Interviewer: How does a binder grip a surface made largely of small alanines, isoleucines and exposed backbone, with charged side chains scattered among them? That is the problem at this site on the molybdenum ABC transporter ATP-binding protein from Hyphomicrobiales.

The target sequence, possibly one domain of the protein, is: MASMVSRIAVVQGADSESIQKLLAAAVAHWRVGGTRVTGVTAEAHGLPDRTCSAGLLRGIGSGDQFPIYLETAPPGTSCHLDARGVEAACASIIDQIANSDLVVLSKFGKLEAMRKGLFPAFEAAIAAGRPVLTAVSAKHRSAWQAFAPAATYLEADKSALTDWWSRLSSA

The starting minibinder, 74 residues long, is: QEEEEDEAYFQLQIRILRRFLEMLKSLPPGSSEFRYYERFIEALIKNIEENGGGDEEFRRLREEYIRYRRRVKQ

Folding the sequences together gives this model.
Amino acid sequence: MASMVSRIAVVQGADSESIQKLLAAAVAHWRVGGTRVTGVTAEAHGLPDRTCSAGLLRGIGSGDQFPIYLETAPPGTSCHLDARGVEAACASIIDQIANSDLVVLSKFGKLEAMRKGLFPAFEAAIAAGRPVLTAVSAKHRSAWQAFAPAATYLEADKSALTDWWSRLSSA
Amino acid sequence: QEEEEDEAYFQLQIRILRRFLEMLKSLPPGSSEFRYYERFIEALIKNIEENGGGDEEFRRLREEYIRYRRRVKQ
Repeated sequence: MASMVSRIAVVQGADSESIQKLLAAAVAHWRVGGTRVTGVTAEAHGLPDRTCSAGLLRGIGSGDQFPIYLETAPPGTSCHLDARGVEAACASIIDQIANSDLVVLSKFGKLEAMRKGLFPAFEAAIAAGRPVLTAVSAKHRSAWQAFAPAATYLEADKSALTDWWSRLSSA
Repeated sequence: QEEEEDEAYFQLQIRILRRFLEMLKSLPPGSSEFRYYERFIEALIKNIEENGGGDEEFRRLREEYIRYRRRVKQ
């Protein structure tokens, strides 16, 4: 029976770094249980004195790393995304989506609002009917809502994520 | 409520189908990109049909795809 829980879920209610750690932990938990999860999560770059925490995308399963920060970012803009890194990450996972149970995509942000970055993976997952778990940057919430108006929103805690997945996977 | 959310999901899939068809028509027939969208369109149509989705707009887009592919591959 199809669940009323949306197949597209957005984690909210915490800062970006906390959400990415939660996604990574949930993915690890589900994969131990046998769930085939495809996608990427974001990790800190480790650079001191930056106002943003994300420095790379990590491929789920493969562990491959894709740097996504610009070393030569303009002054005062501490975190410029390297579109090439995000697009490489997208290309690395997109062929696996049809064989996965769940697709986890780190964020719908500036690039995705322009139909770049991870956007092709969002479309591929939905075209294949696979559930999607993601986060949305505050500045691009309007673009997200236009894209996926029926998405479910989850508070940033483990029980919310596990409850959501449990309902979908038991269907 | 449940019926409204399922319908919204199918409408998203139909919007993606429309976009994929626009992309396909913008690409040279026989290119690798053209074949890529062909496969996505076919998978998407199958998924919509298998899950009991689709409305008149879906059927129109499906027919448009079939006619276009036939014309390009003759």

How do they meet?

Designer: Every structure and binding outcome here is computed, and none is measured. The binder's first helix lays Tyr9, Leu12 and Ile16 around target Ile126, with Arg19 and Phe20 beside target Glu123. Its second helix meets target Ala124, Ala127 and Ala128. Each step makes one or more replacements in the best design so far, the reference, and is compared with it.

Interviewer: What happens with Glu3→Met and Arg19→Gln, both in the first helix?

Designer: The pair gives a far poorer predicted binder and is dropped. Binder Glu3 has no lasting target contact, whereas Arg19 forms a salt bridge with target Glu123 and lies against target Arg115. The variant cannot be placed reliably on the target. Losing the bridge is a plausible cause, but this step cannot separate the replacements.

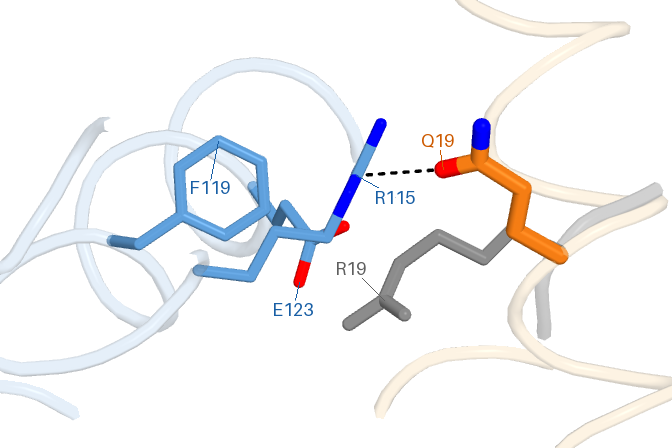
Arg19→Gln beside target Arg115, Phe119 and Glu123, with the old side chain gray, the new one orange and target residues blue. Only one of the repeated predictions is pictured each time, with dashes for its possible hydrogen bonds; the description keeps to bonds found in a majority of the models.

Interviewer: And Arg19→Pro?

Designer: That is also a far poorer predicted binder, with no dependable bound arrangement. Proline has no charge to pair with target Glu123, and it lacks the backbone amide hydrogen that a helix uses, so it may disturb both the contact and the helix.

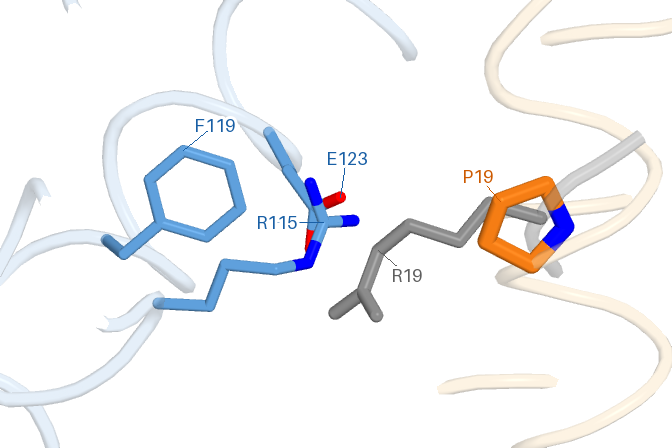
Arg19→Pro near target Arg115, Phe119 and Glu123.

Interviewer: What does Arg19→Gln do alone?

Designer: It makes a far poorer predicted binder even with binder Glu3 intact, and again its placement is uncertain. Glutamine suits a helix and can form hydrogen bonds, but it is neutral and shorter than arginine. That points to the charge or reach needed to meet target Glu123.

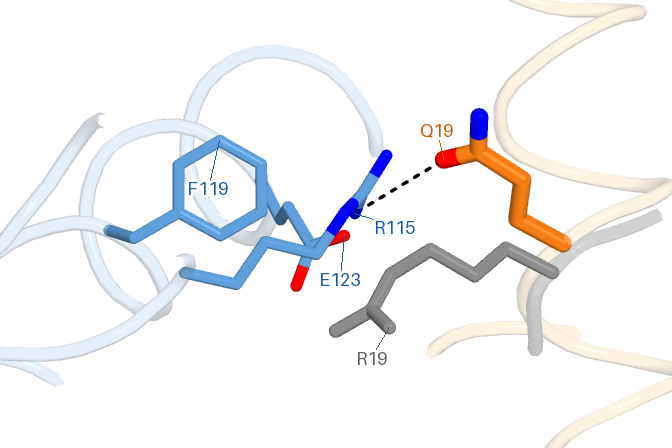
Arg19→Gln with target Arg115, Phe119 and Glu123.

Interviewer: How about a nonpolar side chain, Arg19→Val?

Designer: The result is a far poorer predicted binder, so the starting design remains the reference. No convincing complex emerges. Valine removes the positive charge near target Arg115, but also the salt bridge. I infer that the attraction to target Glu123 outweighs that nearby repulsion.

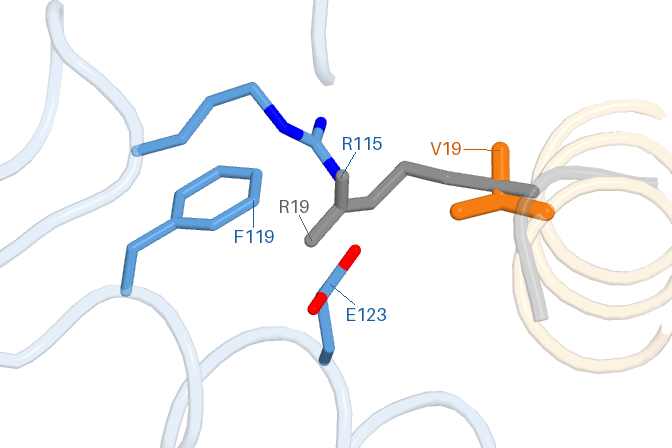
Arg19→Val alongside target Arg115, Phe119 and Glu123.

Interviewer: Elsewhere on that helix, what comes of Leu12→Ile?

Designer: Predicted binding is about the same, and leucine stays. Binder Leu12 nestles against target Ile126, Phe147 and Ala148, while isoleucine trades Phe147 for target Pro149. This nonpolar patch seems to accept a differently branched side chain of equal size.

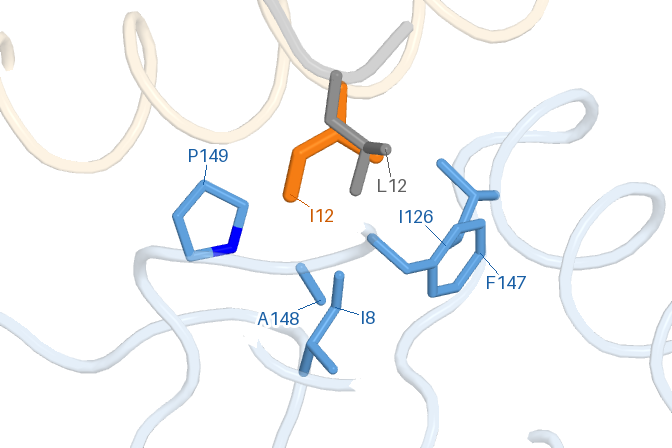
Leu12→Ile among target Ile8, Ile126, Phe147, Ala148 and Pro149.

Interviewer: What about Gln1→Ser, in the loop at the binder's tip?

Designer: It yields a better predicted binder, which becomes the reference. Glutamine only grazes target Met4, and the smaller serine makes no persistent contact at all. The contacts do not explain the gain.

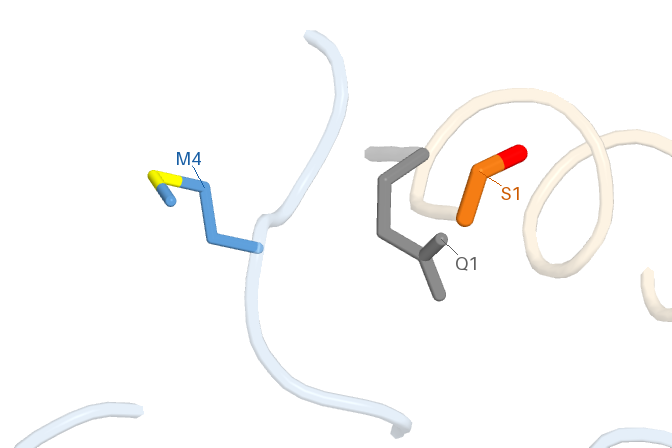
Gln1→Ser near target Met4.

Interviewer: How do Glu2→Asp and Tyr9→Trp fare in the first helix?

Designer: Together they make a poorer predicted binder, and neither is kept. Binder Glu2 rests against target Ser3 and Met4, while the shorter aspartate just brushes Ser3. Tryptophan retains tyrosine's contacts with target Arg7, Ile8 and Ile126 and adds Met4 and Gly129.

Elsewhere, binder Gln13 gains a hydrogen bond to the backbone of target Ile126, but binder Phe20 loses target Ala127 and binder Phe40 loses target Ile94. The larger ring may shift how the helices sit, though either replacement could be responsible.

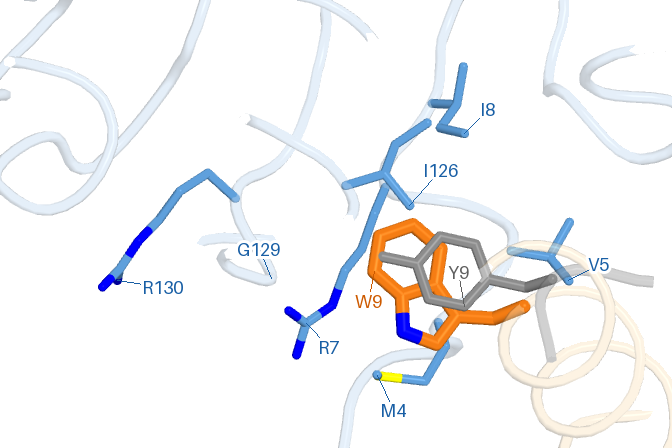
Tyr9→Trp amid target Met4, Arg7, Ile8, Ile126 and Gly129.

Interviewer: Suppose Glu2→Leu comes with Leu44→His, in the second helix?

Designer: That design is a far poorer predicted binder and is set aside. Binder Leu2 keeps target Met4 but loses Ser3, and histidine sits against target Ala127 as leucine does. Binder Leu12 even gains contact with target Ala148, and Gln13 its hydrogen bond. A polar ring may be costly against alanine's methyl group, but the contacts show little damage and neither replacement is isolated.

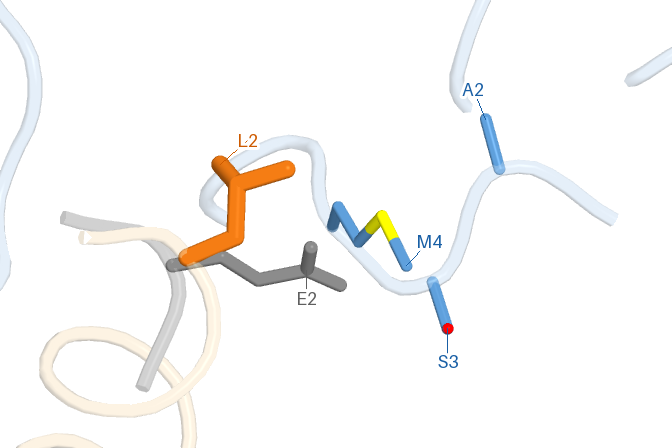
Glu2→Leu beside target Ala2, Ser3 and Met4.

Interviewer: And Glu2→Val with Asn47→Tyr?

Designer: A poorer predicted binder results, leaving the reference unchanged. Valine only skims target Ala2 and Ser3, giving up glutamate's closer fit. In the second helix, Asn47 lightly meets target Ile126 through Gly129, whereas tyrosine presses against target Met4 and Gly129. The same gains at binder Leu12 and Gln13 appear. Added contact evidently need not improve a design, though the loss cannot be assigned to either replacement.

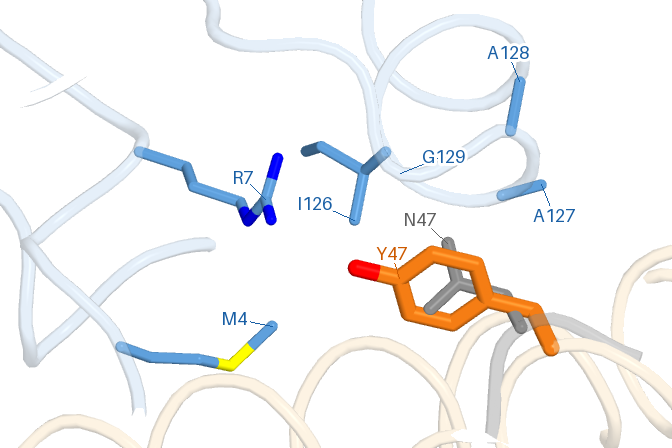
Asn47→Tyr with target Met4, Arg7 and Ile126 through Gly129.

Interviewer: What does Leu44→Ala do?

Designer: This is a better predicted binder and the new reference. Alanine still contacts target Ala127. Binder Leu12 gains target Ala148, and binder Gln13 both lies against target Ile126 and hydrogen-bonds to its backbone. Some of those gains also occur in poorer variants, so they cannot be the whole explanation. My inference is that a small side chain lets the second helix settle closer to the target's alanines.

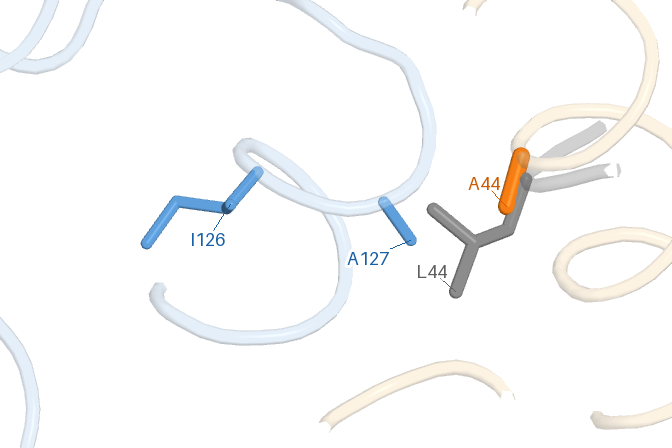
Leu44→Ala opposite target Ile126 and Ala127.

Interviewer: What follows from Asp6→Trp and Asn47→Ser, one in each of these helices?

Designer: They produce a better predicted binder, and both are carried forward. Binder Asp6 leans on target Met4, while tryptophan only grazes target Arg7. Binder Asn47 now rests on target Ala128, while serine lightly touches Ala127, Ala128 and Gly129. Binder Tyr9 also loses target Ile126. These lighter contacts do not account for the improvement, and neither replacement can take the credit alone.

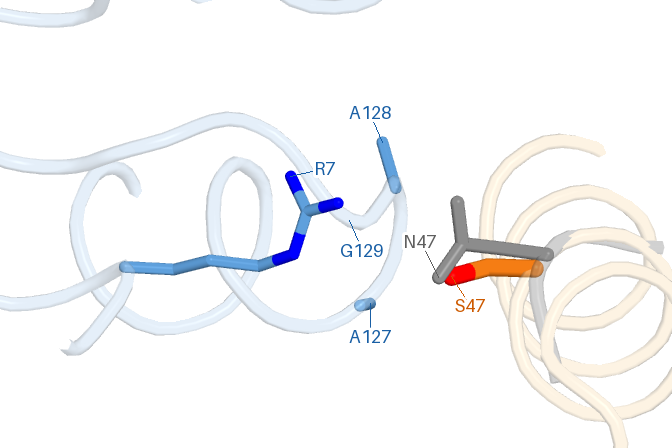
Asn47→Ser near target Arg7, Ala127, Ala128 and Gly129.

Interviewer: How does Glu5→Met compare, early in the first helix?

Designer: It is neither a better nor a poorer predicted binder to any clear degree, so glutamate remains. Glu5 brushes target Met4 and Ala150, whereas methionine lies along target Met4, Val5 and Ser6. That end of the target may be too mobile to reward extra nonpolar contact.

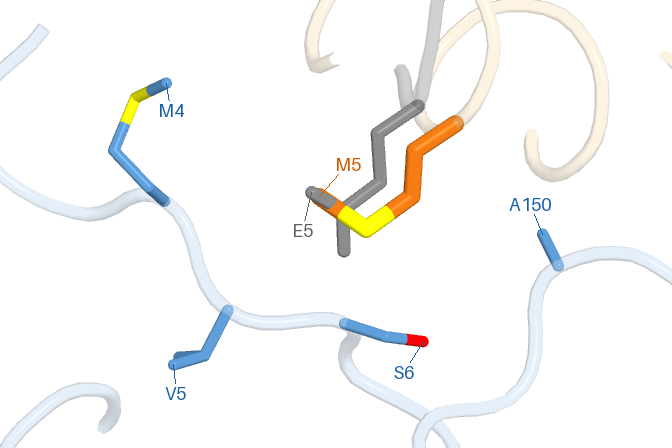
Glu5→Met beside target Met4, Val5, Ser6 and Ala150.

Interviewer: And Glu2→Ala by itself?

Designer: The prediction is essentially level, and the reference holds. Glutamate contacts target Met4, and alanine meets both Ser3 and Met4. Neither a long side chain nor a negative charge seems necessary here.

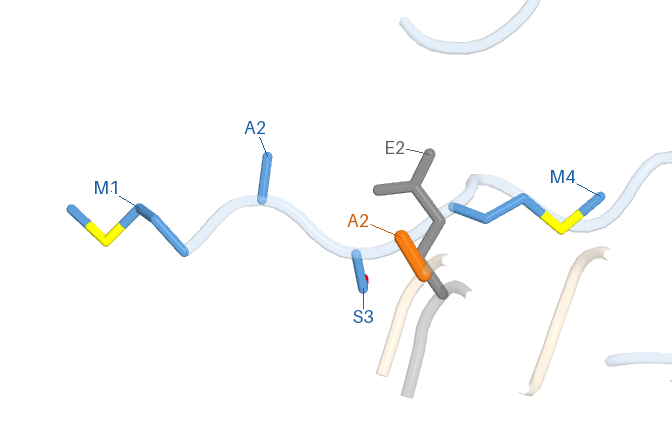
Glu2→Ala with target Met1, Ala2, Ser3 and Met4.

Interviewer: What about Tyr36→His in the second helix?

Designer: It gives a comparable predicted binder and is not adopted. Tyrosine's packing against target Ile94 gives way to a hydrogen bond from histidine to target Asp95. Binder Tyr9 and Gln13 gain hydrogen bonds to the backbone of target Ile126 and Ala127, respectively, and binder Glu2 picks up target Ser3. However, the hydrogen bond joining the backbones of binder Ala44 and target Ala127 disappears. The gains and losses may cancel.

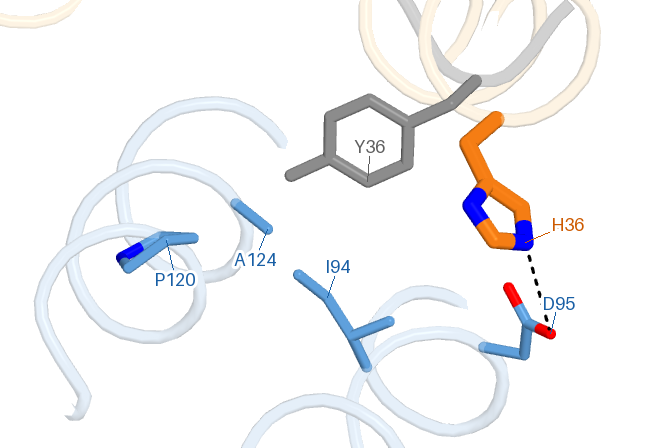
Tyr36→His near target Ile94, Asp95, Pro120 and Ala124.

Interviewer: Back in the first helix, what is the effect of Arg15→Asn?

Designer: Predicted binding hardly moves, and arginine is retained. Binder Arg15 hydrogen-bonds to the backbone of target Phe147, while the shorter asparagine has no stable contact. That bond appears dispensable, perhaps because water can take its place.

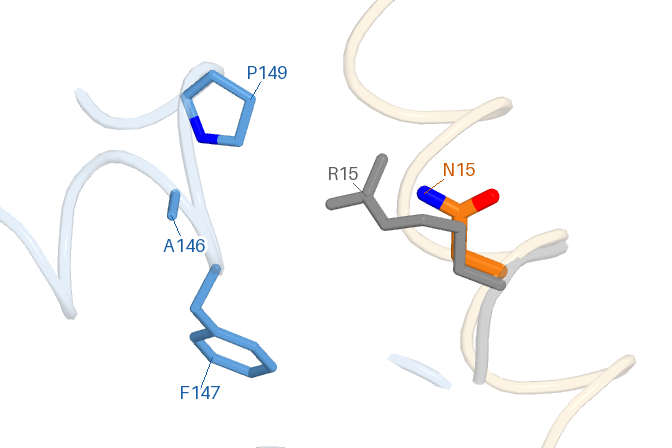
Arg15→Asn beside target Ala146, Phe147 and Pro149.

Interviewer: How does the step combining Leu12→Tyr and Ala44→Gly turn out?

Designer: The combination is a poorer predicted binder and is discarded. Tyrosine keeps target Ile126 and Phe147 and hydrogen-bonds to the latter's backbone, but loses Ala148. Glycine merely skims target Ala127 and Ala128, without alanine's packing or backbone hydrogen bond.

Binder Arg15 loses its hydrogen bond too, and Arg19 is no longer near target Arg115. Meanwhile, binder Glu3 reaches target Met4, and target Ala127 gains packing from binder Ile16 and a hydrogen bond from Gln13. The interface seems to shift, which could reflect tyrosine's bulk, glycine's flexibility or both.

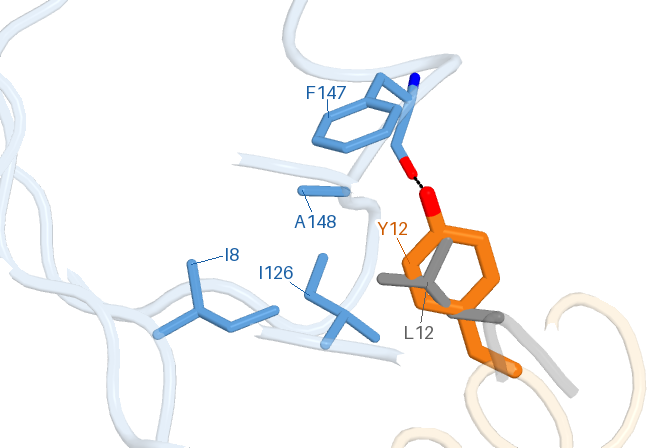
Leu12→Tyr among target Ile8, Ile126, Phe147 and Ala148.

Interviewer: And Leu12→Val?

Designer: Valine makes a far poorer predicted binder, so leucine stays. Where leucine spans target Ile126, Phe147 and Ala148, this variant has no trustworthy placement. Since isoleucine is tolerated, branching near the backbone is an unlikely explanation by itself. Valine is a carbon smaller and probably fails to fill the patch.

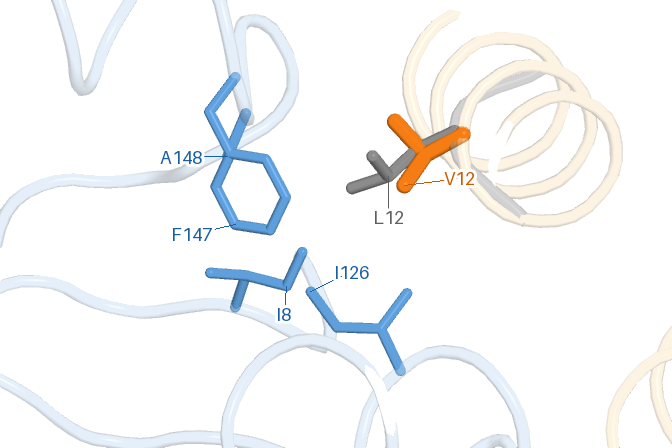
Leu12→Val laid onto the earlier design's pose, with target Ile8, Ile126, Phe147 and Ala148.

Interviewer: What happens with Phe20→Ile, farther along that helix?

Designer: It is a far poorer predicted binder and is not kept. The phenylalanine ring lies against target Glu123, whereas isoleucine finds no consistent contact. The backbone hydrogen bond between binder Ala44 and target Ala127 also goes. Being nonpolar seems insufficient here, and the ring's reach and flat face may help seat both helices.

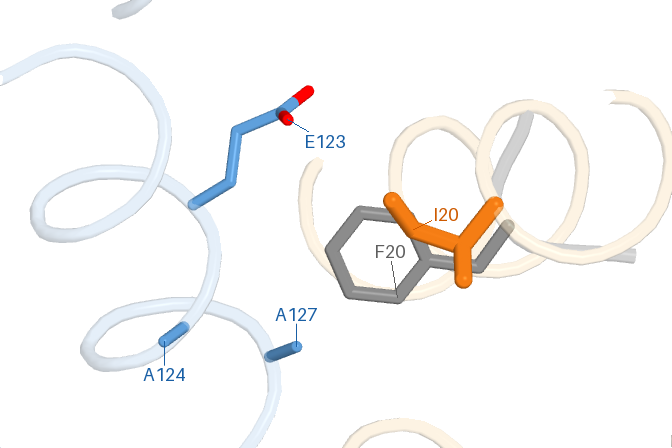
Phe20→Ile opposite target Glu123, Ala124 and Ala127.

Interviewer: Which design is best overall?

Designer: The one carrying Gln1→Ser, Asp6→Trp, Leu44→Ala and Asn47→Ser. It is a far better predicted binder than the start, and its interface is modelled with confidence.

Its sequence is: SEEEEWEAYFQLQIRILRRFLEMLKSLPPGSSEFRYYERFIEAAIKSIEENGGGDEEFRRLREEYIRYRRRVKQ

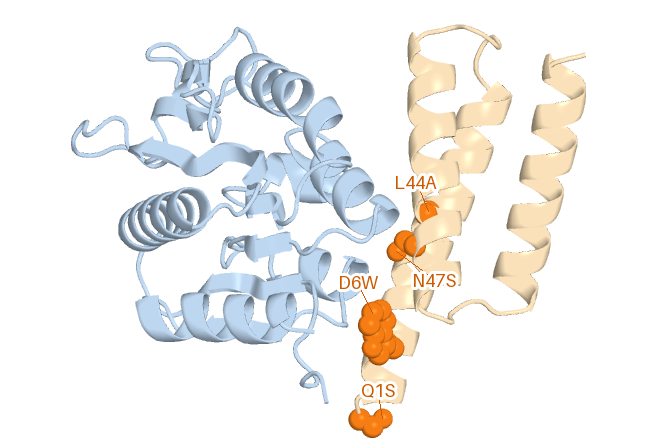
The whole final complex, with the target pale blue, the binder pale orange and side chains that differ from the start as orange spheres.

Interviewer: So what does this target want from a binder?

Designer: On the first helix, the predictions favor Arg19 pairing with target Glu123, the Phe20 ring beside it, and leucine or isoleucine at position 12 against target Ile126 and Ala148. Binder Tyr9 covers target Arg7 and Ile8, while Gln13 and Ile16 meet target Ile126, although those two are never varied.

On the second helix, they favor a small alanine at position 44, close enough for a backbone hydrogen bond with target Ala127. Binder Phe40 and Ala43 cover neighboring target alanines, and Arg39 forms a salt bridge with target Asp95, all untested by replacement. Binder positions 2, 5, 15 and 36 show some latitude. Ser1 is favored for unclear reasons, and Trp6 and Ser47 are supported only as a pair.

The predictions argue against removing the charge at binder position 19, shrinking position 12 to valine or swapping the ring at 20 for isoleucine. From paired replacements, they more tentatively discourage tryptophan at 9, tyrosine at 12 or 47, and histidine or glycine at 44. Overall, they favor a preserved salt bridge and side chains sized to the surface over simply adding contacts.